# Reading a minibinder's interface with peptidyl-tRNA hydrolase

The target is peptidyl-tRNA hydrolase, an enzyme that frees tRNA from unfinished peptides. Its binding site is largely helical, with neighboring strands and loops, and mixes greasy side chains with polar ones.

Target sequence: MCTEARRYVYILVRKDLELKDIIVQTAHASYESAKEFKNNADRTSIIVLEVKDLYKLNDAKSYLNSNGINWTVYTEKSLGFGETAISTEALNNEQRKIMRKFQLLKV

Starting binder, 84 residues: NSNMSEAEIRAEASRRLDELLRRYSAAWVLRAAGYFMEGLREGVRNGESLEQVLERVSRKAAGDENVSPSMAKLTKELAQALLQ

Predicted structure:
């Protein structure tokens, strides 16, 4: 019961950025999804995944859409990076299985 | 207090992150970013100002017995770098 109340927000960030920028873009994507999606779970965990580049970020959008998972994208206009990261809505345990195809961000 | 452009603000945040990455491992910086992101998201949910978020995240990290003093300090520095 309490353990089933925990939800998970997944951030998919482009790996073709410098690490310092990956961290900043991940934070922005997380912030945008918090503004976009309401979440009433008692606890929310954040999981950061990597995608190789913009093409793979776009592939991820299609994959999430096909599986009925809502998401928002962060676009870094001021530094010219374009779309850098996407964030999902807060997911339950069943929805998390869909995210298993992606690799955790490795540093 | 900033008359800085958005680009200048983001460049300063990037520079401060470089400095942190020289002092702390990438894994530690990412973990601290996790604490900050969790706090920021809670702040949005609760209607807190960014200043309120910074204060709460800093106090939570400093008061958490499972968070080392170094991690608490890193979390505060990271939050300050990102909340400008």
């Amino acid at each position: 019961m309490c353990t089933e109340a925990r939800r998970y927000v997944y951030i998919l960030v482009r790996k073709d950025l410098e690490l310092k920028d990956i961290i900043v873009q991940t934070a922005h994507a997380s912030y945008e999804s918090a503004k976009e999606f309401k979440n009433n779970a008692d606890r929310t965990s954040i999981i950061v995944l990597e995608v190789k580049d913009l093409y793979k970020l776009n592939d991820a959008k299609s994959y999430l859409n096909s599986n009925g998972i809502n998401w928002t994208v962060y676009t870094e206009k001021s530094l010219g990076f374009g779309e850098t990261a996407i964030s999902t809505e807060a997911l339950n345990n069943e929805q998390r299985k869909i995210m298993r195809k992606f690799q955790l961000l490795k540093v | 207090n900033s008359n800085m452009s958005e680009a200048e603000i983001r460049a300063e945040a990037s520079r401060r992150l470089d400095e942190l990455l020289r002092r702390y491992s990438a894994a530690w910086v990412l973990r601290a970013a996790g604490y900050f992101m969790e706090g920021l998201r809670e702040g949005v949910r609760n209607g807190e100002s960014l200043e309120q978020v910074l204060e709460r995240v800093s106090r939570k990290a400093a008061g958490d017995e499972n968070v080392s003093p170094s991690m608490a300090k890193l979390t505060k520095e990271l939050a300050q770098a990102l909340l400008q």

The binder meets this site mainly through its first two helices. Every structure and binding outcome here is computed, and none is measured. Each round tests one mutation on the template, meaning the best design so far.

## 1. R41Q

What is the predicted consequence of R41Q for binding? Improvement.

In the binder's second helix, Arg41 hydrogen bonds to the target's Ser33 and the backbone of Ser30. Glutamine keeps the backbone bond, trades Ser33 for the Ser30 side chain, and exchanges contact with target Val9 for Thr44, while staying against Ala34 and Ile46. A shorter, neutral amide may suit this partly greasy spot. Gln41 enters the template.

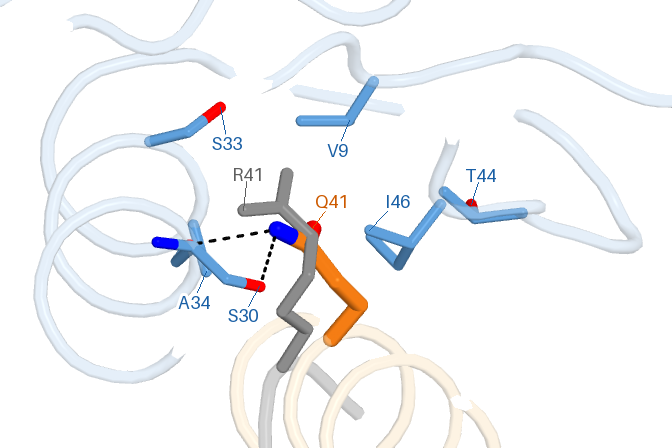
R41Q beside target Ser30, Ser33, Ala34, Thr44 and Ile46, with the old side chain gray, the new one orange and target residues blue. In every panel, a dashed line is a polar contact in that particular model; the text counts only contacts that most of the models share.

## 2. G34I

If the binder carried G34I, would its predicted binding get stronger? Yes, much stronger.

Gly34, in the second helix, has no lasting contact with the target. Isoleucine reaches Val48 on a target strand. The gain plausibly comes from burying hydrophobic surface, and replacing a flexible glycine may also steady the helix. Ile34 is carried forward.

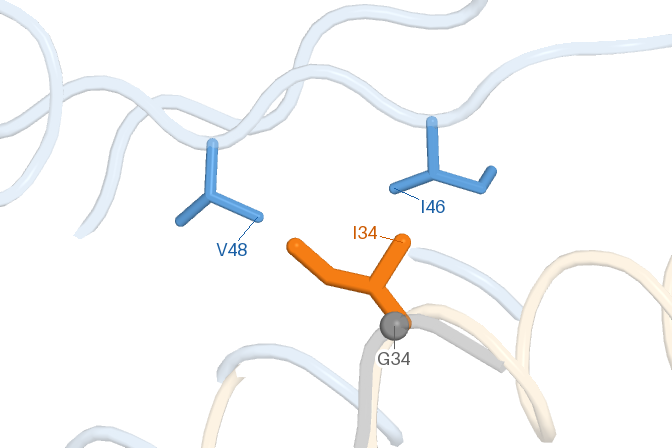
G34I with target Ile46 and Val48.

## 3. A27E

It may be a basic question, but what does A27E do to predicted affinity? It leaves it about where it was.

The binder's Ala27, also in the second helix, only grazes target Val107. Glutamate makes fuller contact, but valine offers its charge no partner. The template keeps alanine.

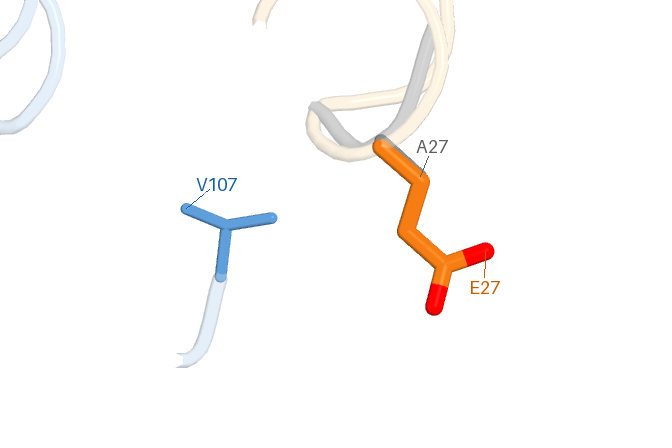
A27E with target Val107.

## 4. L82M

What does L82M do to the binder's computed affinity? It lowers it.

From the fourth helix, Leu82 rests against target Val24 and Ala27. Methionine retains only Ala27, although binder Leu21 picks up target Ile23. The flexible, unbranched chain may fill this space less well. Leucine stays.

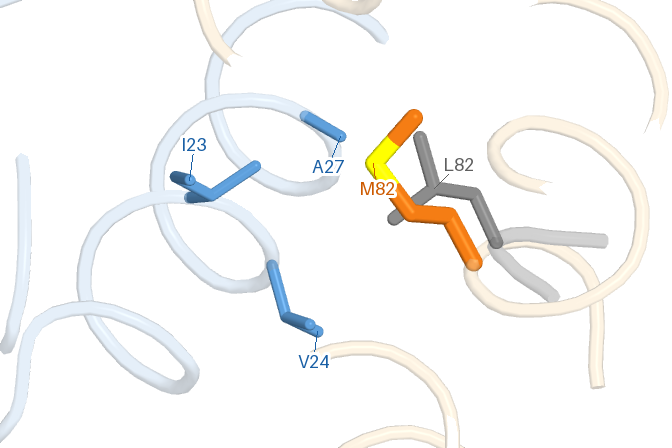
L82M with target Ile23, Val24 and Ala27.

## 5. Q41W

Which word sums up the expected effect of Q41W on binding? None.

Tryptophan preserves glutamine's bond to the target's Ser30 backbone and its contacts with Ala34, Thr44 and Ile46. It also bonds to the Ser30 side chain and spreads to Val9, Ser33 and Asn39. There is evidently room for a ring, but touching more residues does not guarantee a better design. Gln41 remains.

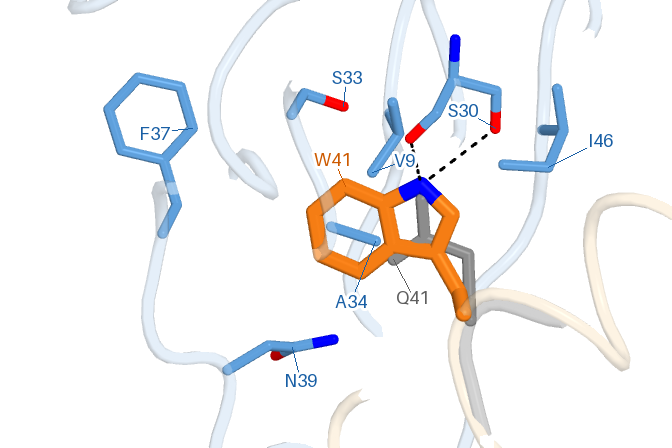
Q41W among target Val9, Ser30, Ser33, Ala34, Asn39 and Ile46.

## 6. A11M

Would a binder carrying A11M be expected to hold more tightly? No, about as tightly as before.

Ala11, in the first helix, just brushes target Leu79, and methionine does no more. The extra hydrophobic length seems to go unused, and the mutation is dropped.

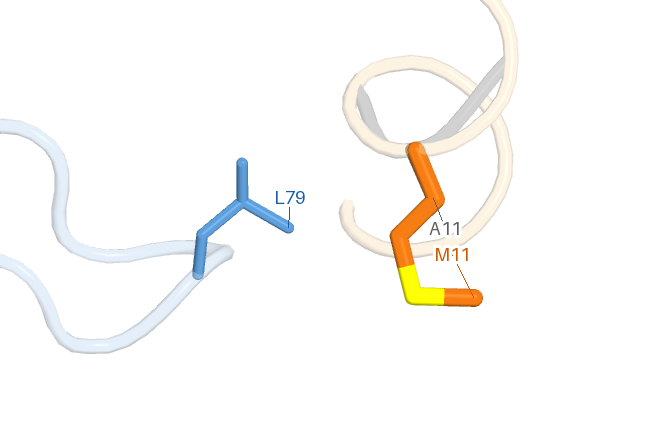
A11M with target Leu79.

## 7. L17K

To ask something simple, what does L17K do to modelled affinity? It reduces it sharply.

Leu17, in the first helix, lies against target Lys20, Ile23 and Val24. Lysine keeps only Val24. Binder Asp18 gains a salt bridge to Lys20, but binder Arg10 loses its packing with target Glu76, Ser78 and Leu79. A positive charge on a greasy patch, beside another lysine, probably unsettles the helix's fit. The template is unchanged.

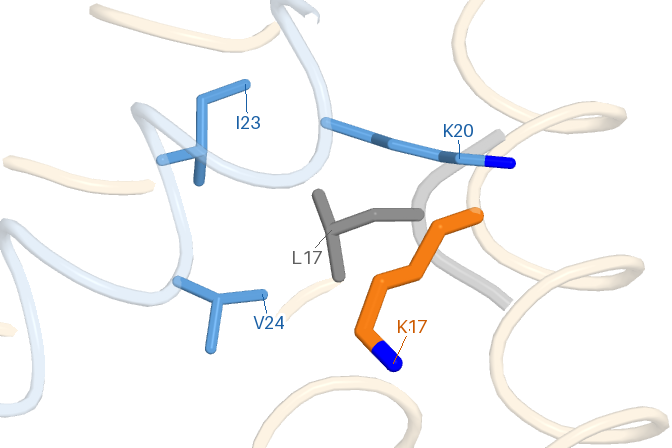
L17K with target Lys20, Ile23 and Val24.

## 8. Q41K

What does Q41K do to the binder's predicted affinity? It lowers it a great deal.

Lysine keeps the bond to the target's Ser30 backbone, adds one to Ser33, and trades Thr44 for Val9. Its compact charge may be costly to bury, but these contacts resemble those of the original arginine and do not explain so large a drop. Glutamine is retained.

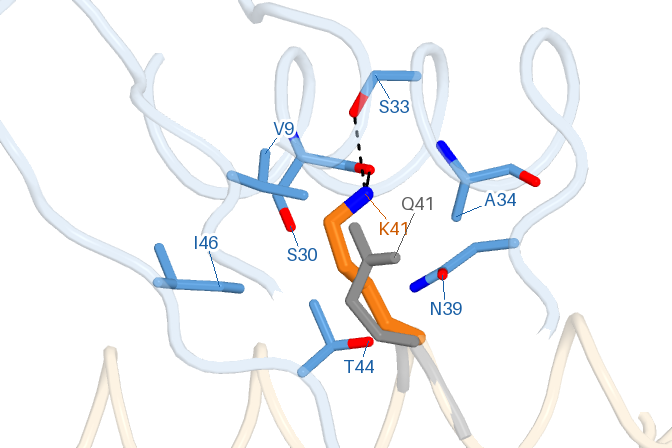
Q41K among target Val9, Ser30, Ser33, Ala34, Thr44 and Ile46.

## 9. L17I

What is the computed consequence of L17I for binding? Improvement.

Isoleucine gives up leucine's contact with target Val24 but holds Lys20 and Ile23, the residues that lysine lost. Elsewhere, binder Leu30 gains target Ile23 and Gln41 bonds to the Ser30 side chain, while Arg10 leaves Ser78. The different branching may seat the binder better while keeping the patch hydrophobic. Ile17 joins the template.

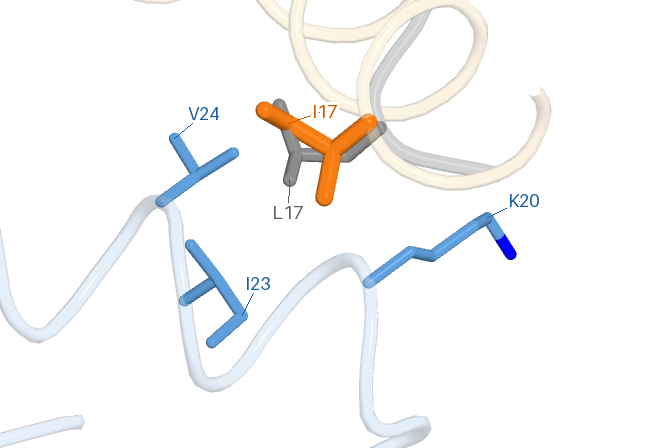
L17I with target Lys20, Ile23 and Val24.

## 10. A11R

If the binder carried A11R, would its modelled binding strengthen? No, it would stay about the same.

Arginine leans on target Leu79 more fully than alanine does, but forms no salt bridge or hydrogen bond with the target. Position 11 appears peripheral, and alanine stays.

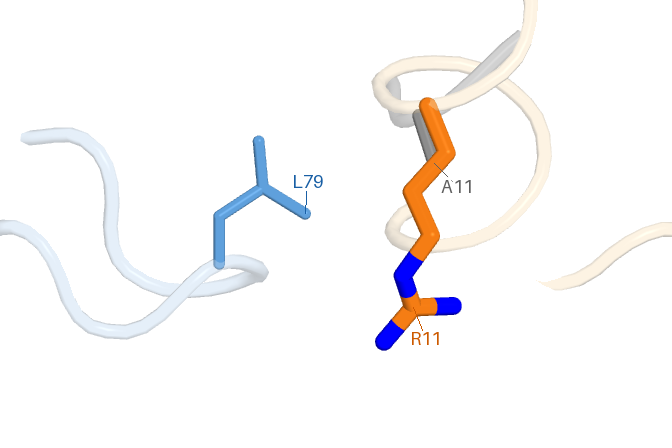
A11R with target Leu79.

## 11. R16Q

Forgive the elementary question, but what does R16Q do to expected affinity? It leaves it essentially alone.

At this first-helix position, neither arginine nor glutamine makes a persistent contact with the target, so removing the charge presumably disturbs little. The template keeps Arg16.

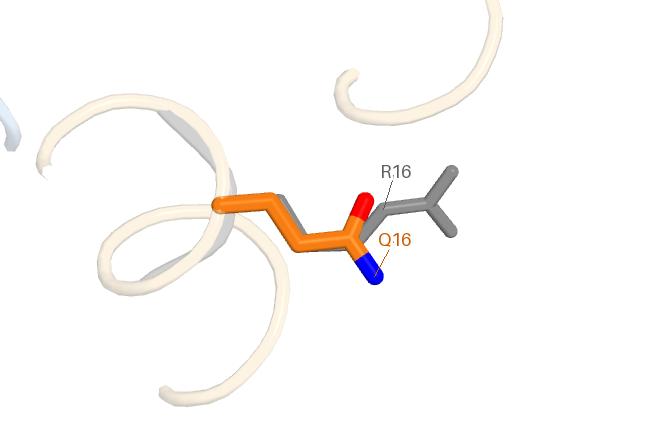
R16Q, with no target residue near enough to be drawn.

## 12. A27E

What does A27E do to predicted affinity now that the template has Ile17? Nothing meaningful; it holds steady.

This time glutamate, like alanine, only skims target Val107. The fuller contact of round 3 does not recur, yet the outcome matches, suggesting that it contributes little. The mutation is again set aside.

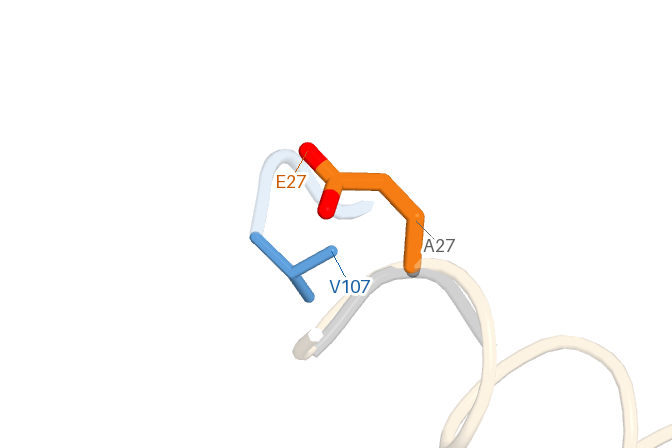
A27E on the newer template, with target Val107.

## 13. L30I

What verdict describes the modelled effect of L30I on binding? None.

Leu30, in the binder's second helix, touches target Ile23, Leu105 and Val107. Isoleucine loses Leu105, while binder Leu21 gains Ile23. These shifts may offset each other, and either hydrophobic side chain seems adequate. Leucine remains.

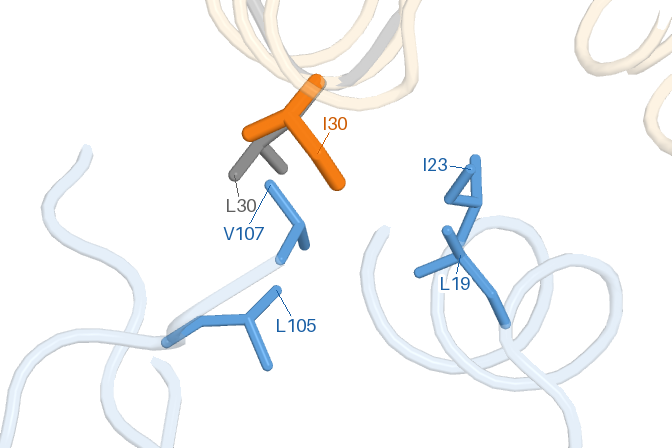
L30I with target Leu19, Ile23, Leu105 and Val107.

## 14. L82I

With L82I, would the binder's predicted grip get stronger? No, it would hardly change.

Like methionine, isoleucine keeps target Ala27 and loses Val24, so that loss alone cannot explain round 4. Here binder Ala13 takes up contact with Val24, which may compensate, or a branched side chain may simply fit better than methionine. The template keeps Leu82.

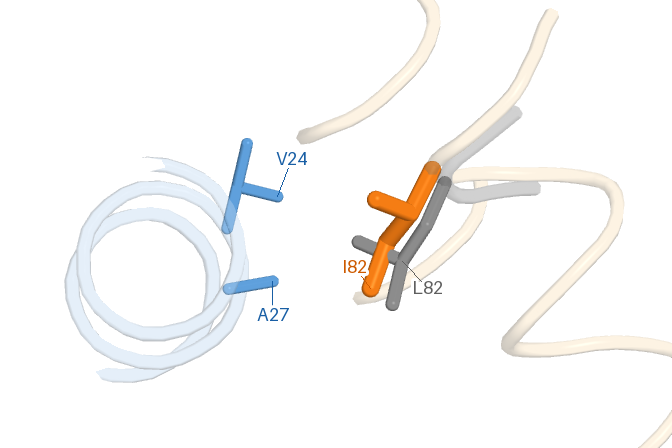
L82I with target Val24 and Ala27.

## 15. A27I

Another basic question: what does A27I do to computed affinity? It leaves it much the same.

Isoleucine turns alanine's glancing touch on target Val107 into real packing. The chemistry matches, but binder Ala26 and Leu30 already cover that valine, perhaps leaving little to gain. Alanine is kept.

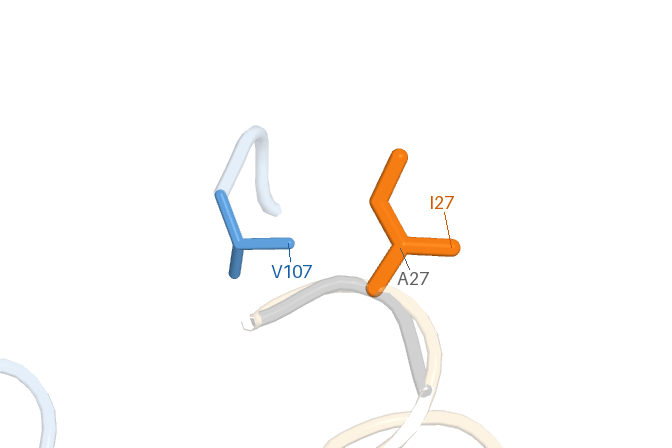
A27I with target Val107.

## 16. Q41R

What does Q41R do to the binder's expected affinity? Nothing appreciable.

Arginine regains target Val9 and Ser33, keeps the Ser30 backbone bond, and gives up Thr44 and the bond to the Ser30 side chain. Binder Leu30, Met37 and Glu38 lose contact with target Ile23, Ile46 and Ser45, respectively. The contacts do not explain why reversing round 1 costs so little; glutamine's advantage may depend on the rest of the template. Nor can charge alone account for the lysine result. Gln41 stays.

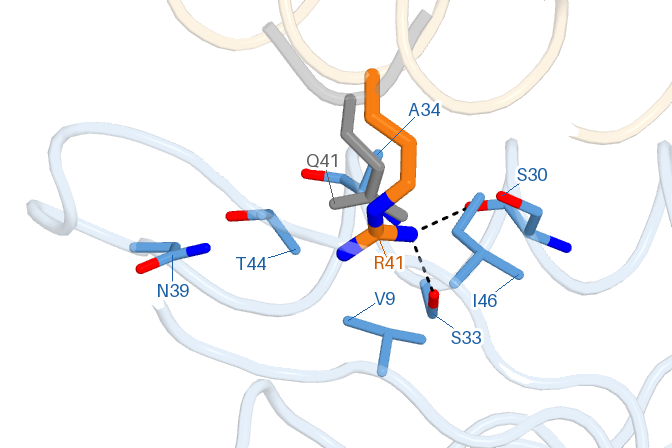
Q41R among target Val9, Ser30, Ser33, Ala34, Thr44 and Ile46.

## What the target wants

The best design is the round 9 template, carrying R41Q, G34I and L17I. It is predicted to bind far better than the starting binder, with a confidently modelled interface.

Final sequence: NSNMSEAEIRAEASRRIDELLRRYSAAWVLRAAIYFMEGLQEGVRNGESLEQVLERVSRKAAGDENVSPSMAKLTKELAQALLQ

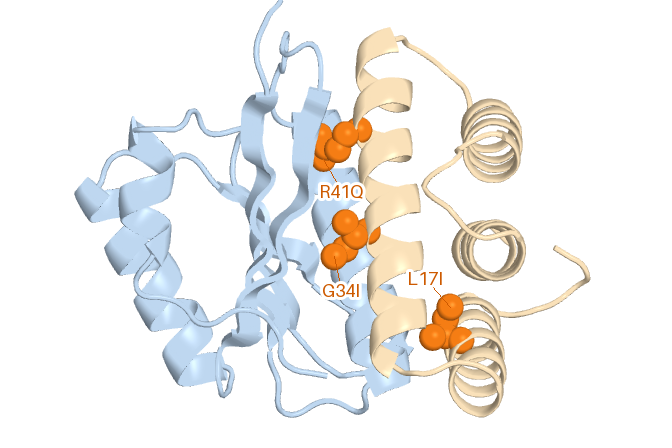
The final complex, with the target pale blue, the binder pale orange and side chains that differ from the start as orange spheres.

The predictions favor branched hydrophobic side chains at the binder's main packing positions. Isoleucine at 34, against target Val48, brings the largest gain, and isoleucine at 17 suits target Lys20 and Ile23. Leucine or isoleucine serves at 30 and 82. At 41, they favor a hydrogen-bond donor for the target's Ser30 backbone that can also lie against Ala34 and Ile46: glutamine works, with tryptophan and arginine comparable in the later templates.

Binder Arg10 bonds to target His28 and Tyr74, while Met37, Leu40 and Val44 line the target helix around Ser30 and Tyr31. These also carry the modelled interface, though no round tests them.

The substitutions tried at binder positions 11, 16 and 27 make little predicted difference. The predictions argue against lysine at 17 or 41, methionine at 82, and leaving glycine at 34.